# Tuning a minibinder against magnesium-protoporphyrin O-methyltransferase

The surface this binder covers joins a hydrophobic patch on a helix to loops rich in charged and polar residues. It belongs to magnesium-protoporphyrin O-methyltransferase from Actinomycetes, and the 67-residue minibinder meets it mainly with its second and third helices and the loop between them.

Target sequence: MIGPTRNQWEELTAANPTHSARYVERFRALAADGTDIFGEARLVDAMLERGSRVLDAGCGPGRVGGYLHRVGHTVVGVDLDPVLIAAAEQDYPGPNWIVGDLAAPDFPGRGVTADFDAIVCAGNVMTFLAPATRVTVLTGFARSVASTGRVVVGFGADRGYDFRDFLADAETAGLTPDLRFSTWDLRPYTEESDFMVAVFSRAG

Starting binder: LRNFREKLGPEGQDLYDFLESDAGLSSYQALRVIARQADRSPDSAAVLASFGITDPEDQAETLALAR

A model of the two together, with the target as the first chain:
Amino acid sequence: MIGPTRNQWEELTAANPTHSARYVERFRALAADGTDIFGEARLVDAMLERGSRVLDAGCGPGRVGGYLHRVGHTVVGVDLDPVLIAAAEQDYPGPNWIVGDLAAPDFPGRGVTADFDAIVCAGNVMTFLAPATRVTVLTGFARSVASTGRVVVGFGADRGYDFRDFLADAETAGLTPDLRFSTWDLRPYTEESDFMVAVFSRAG
Amino acid sequence: LRNFREKLGPEGQDLYDFLESDAGLSSYQALRVIARQADRSPDSAAVLASFGITDPEDQAETLALAR
């Protein structure tokens, strides 16, 4: 179906050029309706002192990073889709929103110090990556997180990325799994869970 | 909770799938979004019906997720 070197988001937008705009419009409608779309951000915020530095990895239209900026953090957001980044700039001004590839974000060339107190990767982002880039992206997280920082990744089961393979890839990349939850609001993870939110520290 | 998706009509399934697949929420959290939209309405039965949940027992089970 999708080859190991192709990102699934790129496949969707190539097949349907309005996909990104529709995605943005749906989040805007949820926010306008008062729907709570910020739970991932609150999970991350709970582990941070005020004024922390956060990477929103695969930020989309900016709901997670936007919240974190609003509550007092310095936020960098990266997404490969320029339509989503334009929406993030429009809807959640303040963070440094960057069009970039998580496999090669080029933080030095963009004037970004890669020393984050937290890195959050929500929205099933890991499941959209080309399989060949998974370890590269996770290694980038390990290298970009501060020695005392945390990396938080969540995604759903049955989306082409097995949780055991994910944990093995994270360990290969230099991340130590400290905690696992089945939801973004801290419910327990079990082997029957259909979702994983994993919290990592940098190994060694 | 995944089984509850099958009780939704096409519009409800579309919203649920967006929340779970695109927004990246767990099935539990996606269903709570739907339940809370109905619970916030003065006519929760009408909102649930718009998502295809017309059976009163299913409606009660859905609203329990909002609380």

All structures and outcomes here are computed predictions, plausible but untested by experiment. Each trial mutates the parent, meaning the best design so far.

## Trial 1: p.Phe18Val + p.Ser21Asp

Problem: In helix 2, binder Phe18 rests against target Tyr23, Arg26, Phe27 and Leu30, while Ser21 hydrogen-bonds to target Asn124 and Arg159. What do valine and aspartate do?

Solution: The rank is about the same, so the parent stays. Val18 keeps only Arg26 and Leu30, Asp21 gains a salt bridge to Arg159, and binder Asp22 replaces Asp14 as Arg26's partner. Gains and losses may cancel.

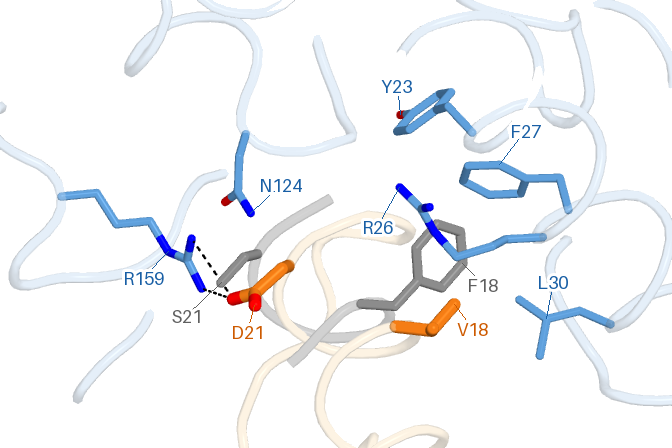
Close-up of p.Phe18Val + p.Ser21Asp, with old side chains gray, new ones orange, and target residues, including Phe27, Leu30 and Arg159, blue. In every panel, a dashed line is a polar contact in that particular model; some don't hold up in repeat predictions, and the text doesn't count them.

## Trial 2: p.Ser21Gln + p.Gly24Val

Problem: Binder Ser21 bonds to target Asn124 and Arg159, and loop residue Gly24 makes a backbone hydrogen bond to target Trp184. How do larger residues fare?

Solution: The pair ranks worse and yields no reliable binding pose. The loop may need glycine's flexibility, though either mutation could be responsible.

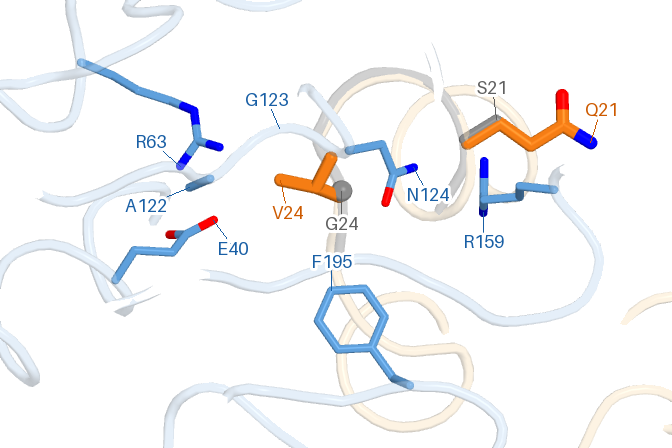
The p.Ser21Gln + p.Gly24Val sites with target Arg63, Asn124 and Arg159.

## Trial 3: p.Phe18Val + p.Ala23Ser

Problem: Binder Phe18 covers the hydrophobic patch, while Ala23 touches target Phe27 and bonds through its backbone to target Arg63. What follows from valine and serine?

Solution: Binding is predicted to diminish sharply, and the binder's placement becomes uncertain. Serine's hydroxyl may suit the patch poorly, or Asp21 may have masked the cost of Val18 in trial 1.

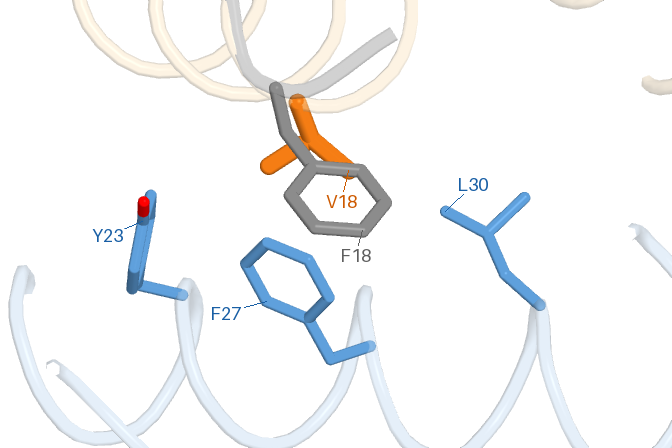
The p.Phe18Val site with target Tyr23, Phe27 and Leu30, the old binder laid onto the new pose.

## Trial 4: p.Gly24Phe

Problem: Binder Gly24 meets target Trp184 through its backbone. What if it carries an aromatic ring?

Solution: This variant ranks far worse, without a trustworthy pose. A bulky side chain probably crowds the interface or distorts the turn between the helices.

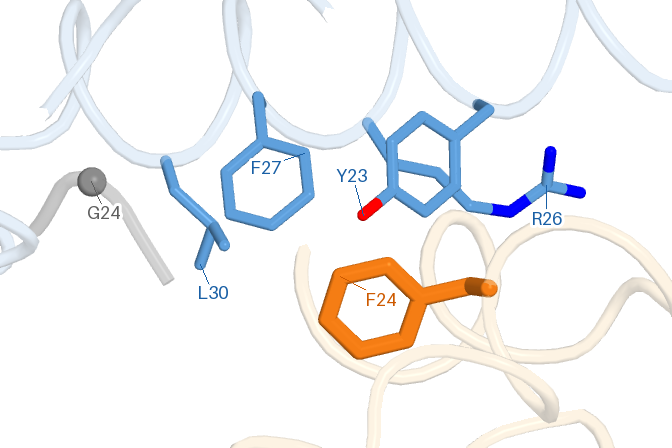
The p.Gly24Phe site with target Tyr23, Arg26, Phe27 and Leu30, the old binder laid onto the new pose.

## Trial 5: p.Arg40Tyr

Problem: Binder Arg40, in helix 3, only grazes target Asp33. What does tyrosine do there?

Solution: It is expected to reduce affinity. The new contacts cannot be read reliably, but losing a positive charge near Asp33 is a plausible cost.

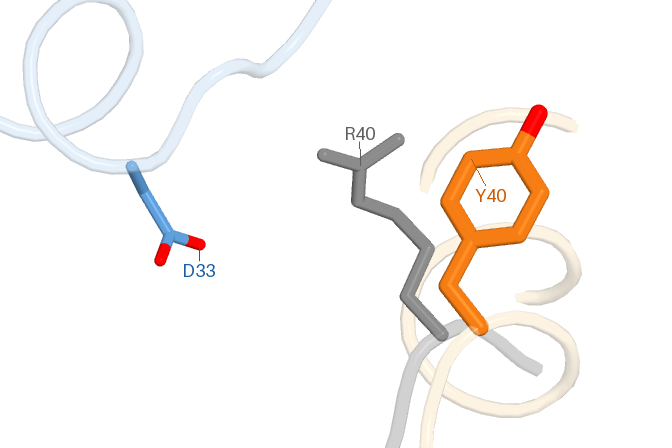
The p.Arg40Tyr site with target Asp33.

## Trial 6: p.Gln37Ile

Problem: Binder Gln37, also in helix 3, lightly brushes target Leu30, Asp33 and Thr35. How does a branched hydrophobic residue compare?

Solution: It ranks better and becomes the parent. Ile37 just reaches Asp33 and Thr35, and binder Val33 loses its contact with Thr35. These contacts do not explain the gain.

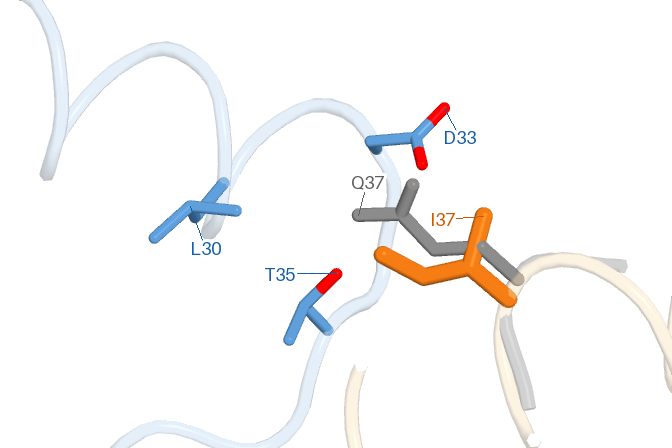
The p.Gln37Ile site with target Leu30, Asp33 and Thr35.

## Trial 7: p.Glu20Arg

Problem: Binder Glu20, in helix 2, forms a salt bridge with target Arg159 and a backbone hydrogen bond to Asn124. What happens when its charge is reversed?

Solution: The reversal is predicted to boost binding and is carried forward. Arg20 keeps the backbone bond and pairs with target Asp194, which also gains a backbone bond from binder Ser27. These gains apparently outweigh repulsion from Arg159 and a lost contact between binder Phe18 and target Tyr23.

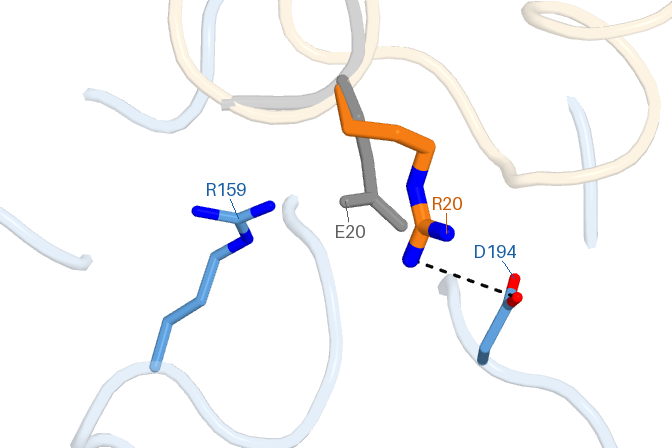
The p.Glu20Arg site with target Arg159 and Asp194.

## Trial 8: p.Phe18Tyr

Problem: Binder Phe18 now lies against target Arg26, Phe27 and Leu30. What does one added hydroxyl do?

Solution: It is expected to reduce affinity greatly, and no dependable pose emerges. The patch may offer the hydroxyl neither room nor a hydrogen-bond partner.

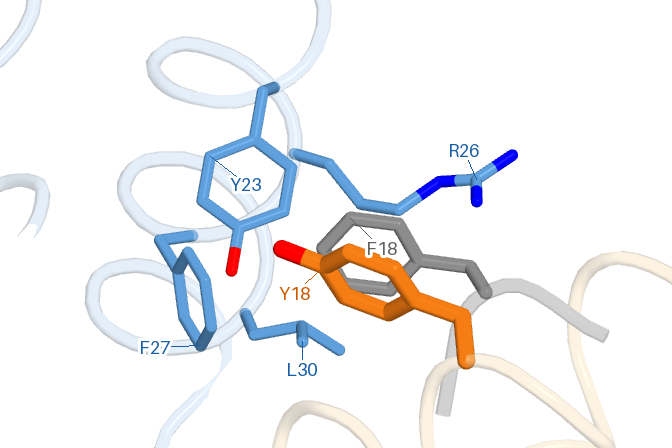
The p.Phe18Tyr site with target Tyr23, Arg26, Phe27 and Leu30.

## Trial 9: p.Tyr28Arg + p.Gln29Glu

Problem: In helix 3, binder Tyr28 leans on and hydrogen-bonds to target Arg187. Binder Gln29 touches target Thr183 and Trp184, bonding to the latter's backbone. What if both become charged?

Solution: The rank hardly moves, and the parent is kept. Arg28 still touches Arg187 but trades the hydrogen bond for neighboring like charges. Glu29 preserves glutamine's contacts, close to the target's acidic Asp185. Retained packing may explain the tolerance.

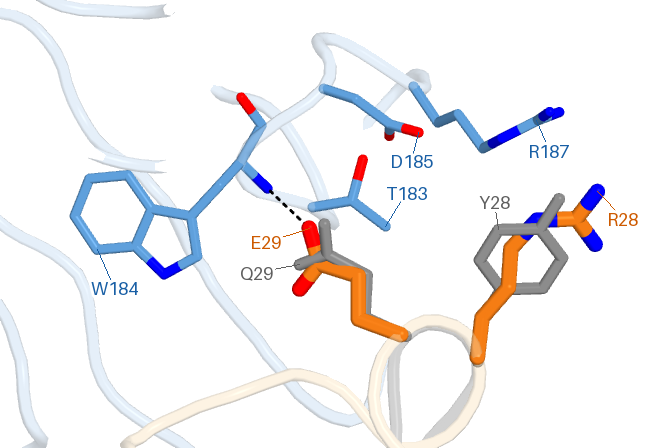
The p.Tyr28Arg + p.Gln29Glu sites with target Thr183, Trp184, Asp185 and Arg187.

## Trial 10: p.Ile37Val

Problem: Binder Ile37 skims target Asp33 and Thr35. How does valine, one carbon smaller, fare?

Solution: Valine ranks worse. Only a faint contact with Thr35 remains, so shorter reach or valine's lower helix propensity may be the cause.

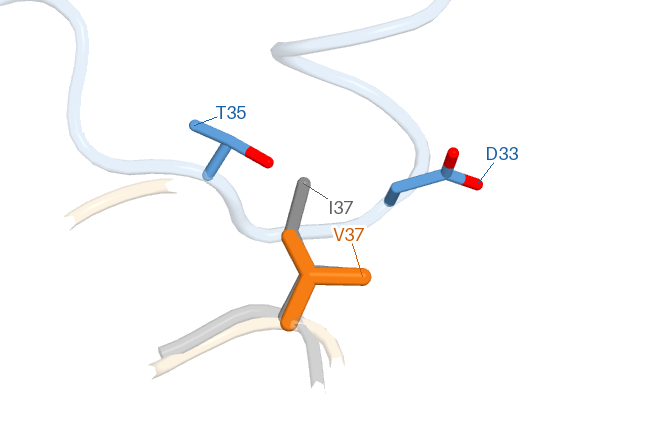
The p.Ile37Val site with target Asp33 and Thr35.

## Trial 11: p.Phe18Met + p.Ser26Gly

Problem: Binder Phe18 sits on the hydrophobic patch, and loop residue Ser26 on target Phe195. What do two more flexible residues bring?

Solution: Together they are predicted to diminish binding severely, leaving the pose unresolved. Losing the ring, loosening the loop, or both could be responsible.

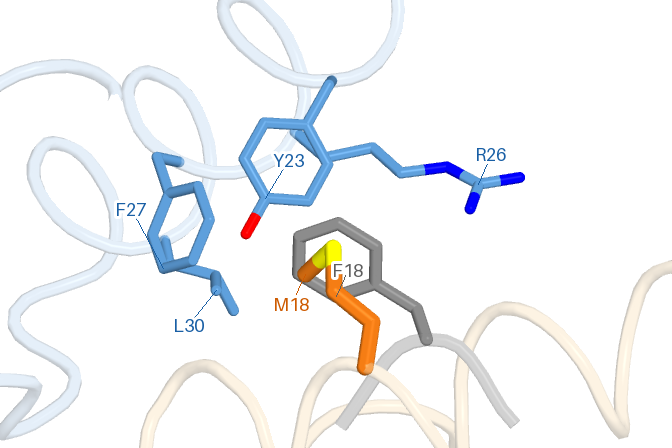
The p.Phe18Met site with target Tyr23, Arg26, Phe27 and Leu30.

## Trial 12: p.Asp14Asn

Problem: Binder Asp14, in helix 2, forms a salt bridge with target Arg26. What if its charge is removed?

Solution: Predicted affinity is essentially unchanged, and the parent stays. Asn14 hydrogen-bonds to Arg26, which seems an adequate substitute.

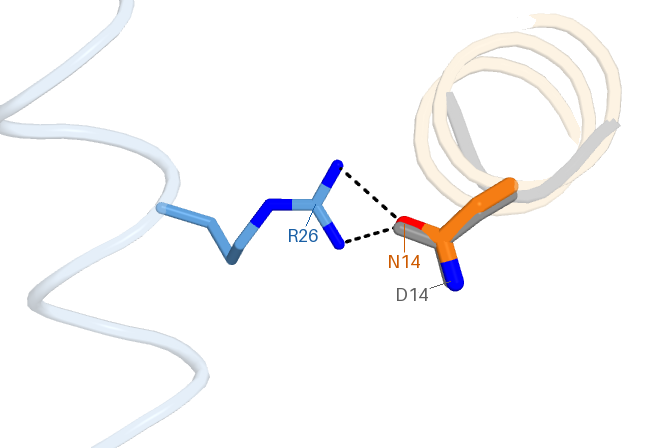
The p.Asp14Asn site with target Arg26.

## Trial 13: p.Ser21Asp + p.Gln29Glu

Problem: Binder Ser21 now makes just its backbone bond to target Asn124, while Gln29 meets target Thr183 and Trp184. How do two acids compare?

Solution: The pair is expected to enhance affinity, giving a new parent. Asp21 adds a salt bridge to target Arg159, and Glu29 keeps glutamine's contacts despite nearby target Asp185. The bridge is a plausible reason, but neither mutation is tested alone.

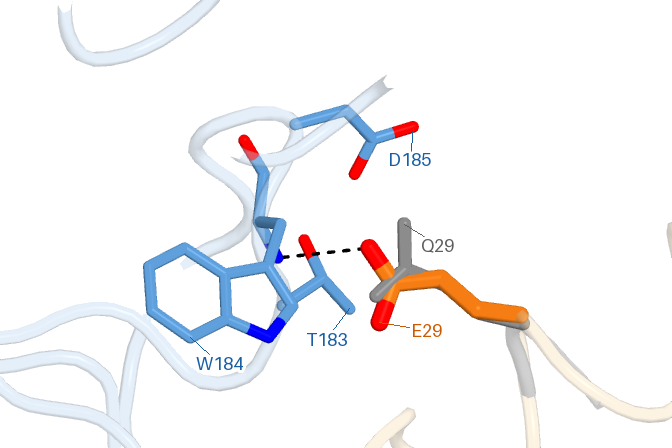
The p.Gln29Glu site with target Thr183, Trp184 and Asp185.

## Trial 14: p.Ser27Ala

Problem: Binder Ser27 begins helix 3 and bonds to target Asp194 through both backbone and side chain. What does removing its hydroxyl do?

Solution: The two designs rank about level, so serine stays. Ala27 retains the backbone bond, suggesting that the hydroxyl adds little.

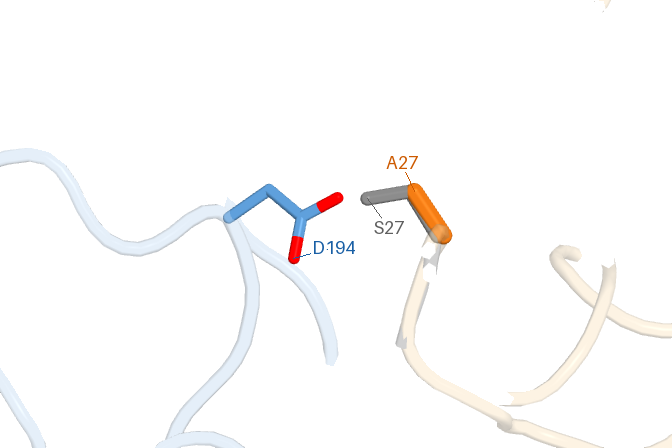
The p.Ser27Ala site with target Asp194.

## Trial 15: p.Glu29Asp

Problem: Binder Glu29 lies along target Thr183 and Trp184. How does a shorter acid perform?

Solution: Shortening is predicted to diminish binding. Asp29 still bonds to Trp184's backbone but no longer packs against that residue, and binder Arg40 loses its salt bridge to target Asp33 and hydrogen bond to Thr35. With charge unchanged, length probably matters.

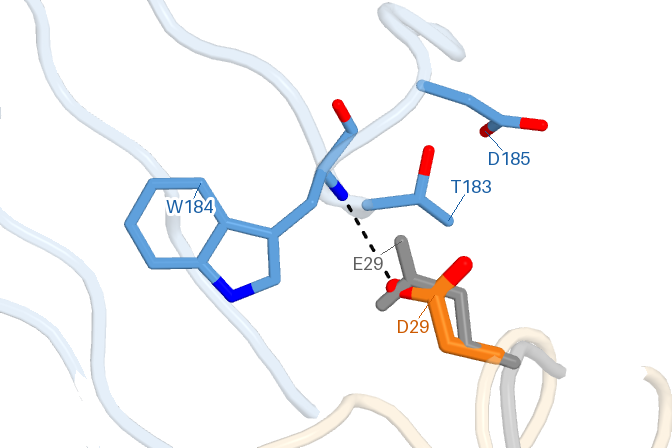
The p.Glu29Asp site with target Thr183, Trp184 and Asp185.

## Trial 16: p.Arg20Asn + p.Ala23Thr

Problem: Binder Arg20 pairs with target Asp194, and Ala23 contacts target Phe27 and Arg63. What do asparagine and threonine change?

Solution: The variant ranks worse. Asn20 gives up the salt bridge and hydrogen-bonds to target Arg159, while Thr23 keeps alanine's contacts. The lost bridge or threonine's bulk may outweigh the new bonds.

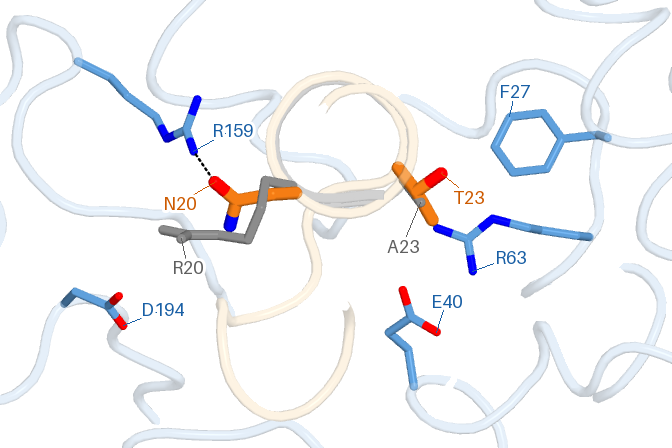
The p.Arg20Asn + p.Ala23Thr sites with target Phe27, Arg63, Arg159 and Asp194.

## The resulting design

The best design comes from trial 13 and carries p.Glu20Arg + p.Ser21Asp + p.Gln29Glu + p.Gln37Ile. It ranks far better than the start, with a confidently predicted interface.

Final binder: LRNFREKLGPEGQDLYDFLRDDAGLSSYEALRVIARIADRSPDSAAVLASFGITDPEDQAETLALAR

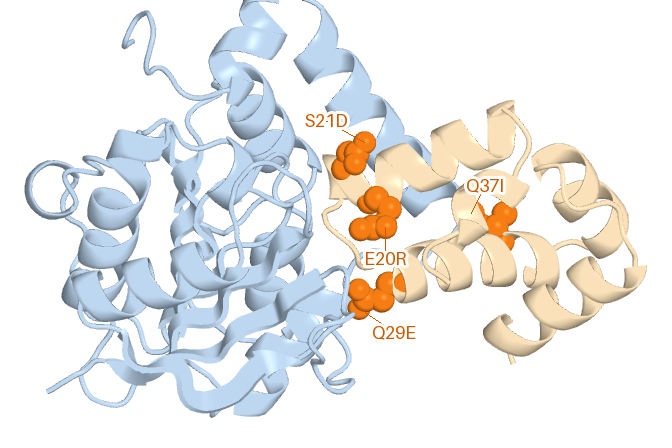
The whole final complex, with the target pale blue, the binder pale orange, and side chains that differ from the start as orange spheres.

## What this target wants

At the hydrophobic patch, the predictions favor phenylalanine at binder position 18, against target Arg26, Phe27 and Leu30. Tyrosine ranks far worse, and valine holds level only alongside Asp21. They also favor keeping binder Ala23 and Gly24 small: every variant altering either ranks lower, although only p.Gly24Phe is tested alone.

At the polar loops, the favored binder offers complementary charges: Arg20 for target Asp194, Asp21 for target Arg159, and Arg40 for target Asp33. Binder position 29 appears to need the reach of glutamate or glutamine to pack against target Trp184, and position 37 prefers isoleucine to glutamine or valine.

Binder positions 14, 27 and 28 seem more forgiving. The predictions argue most clearly against a ring hydroxyl at 18, bulk at 24, shorter side chains at 29 and 37, and tyrosine in place of the positive charge at 40.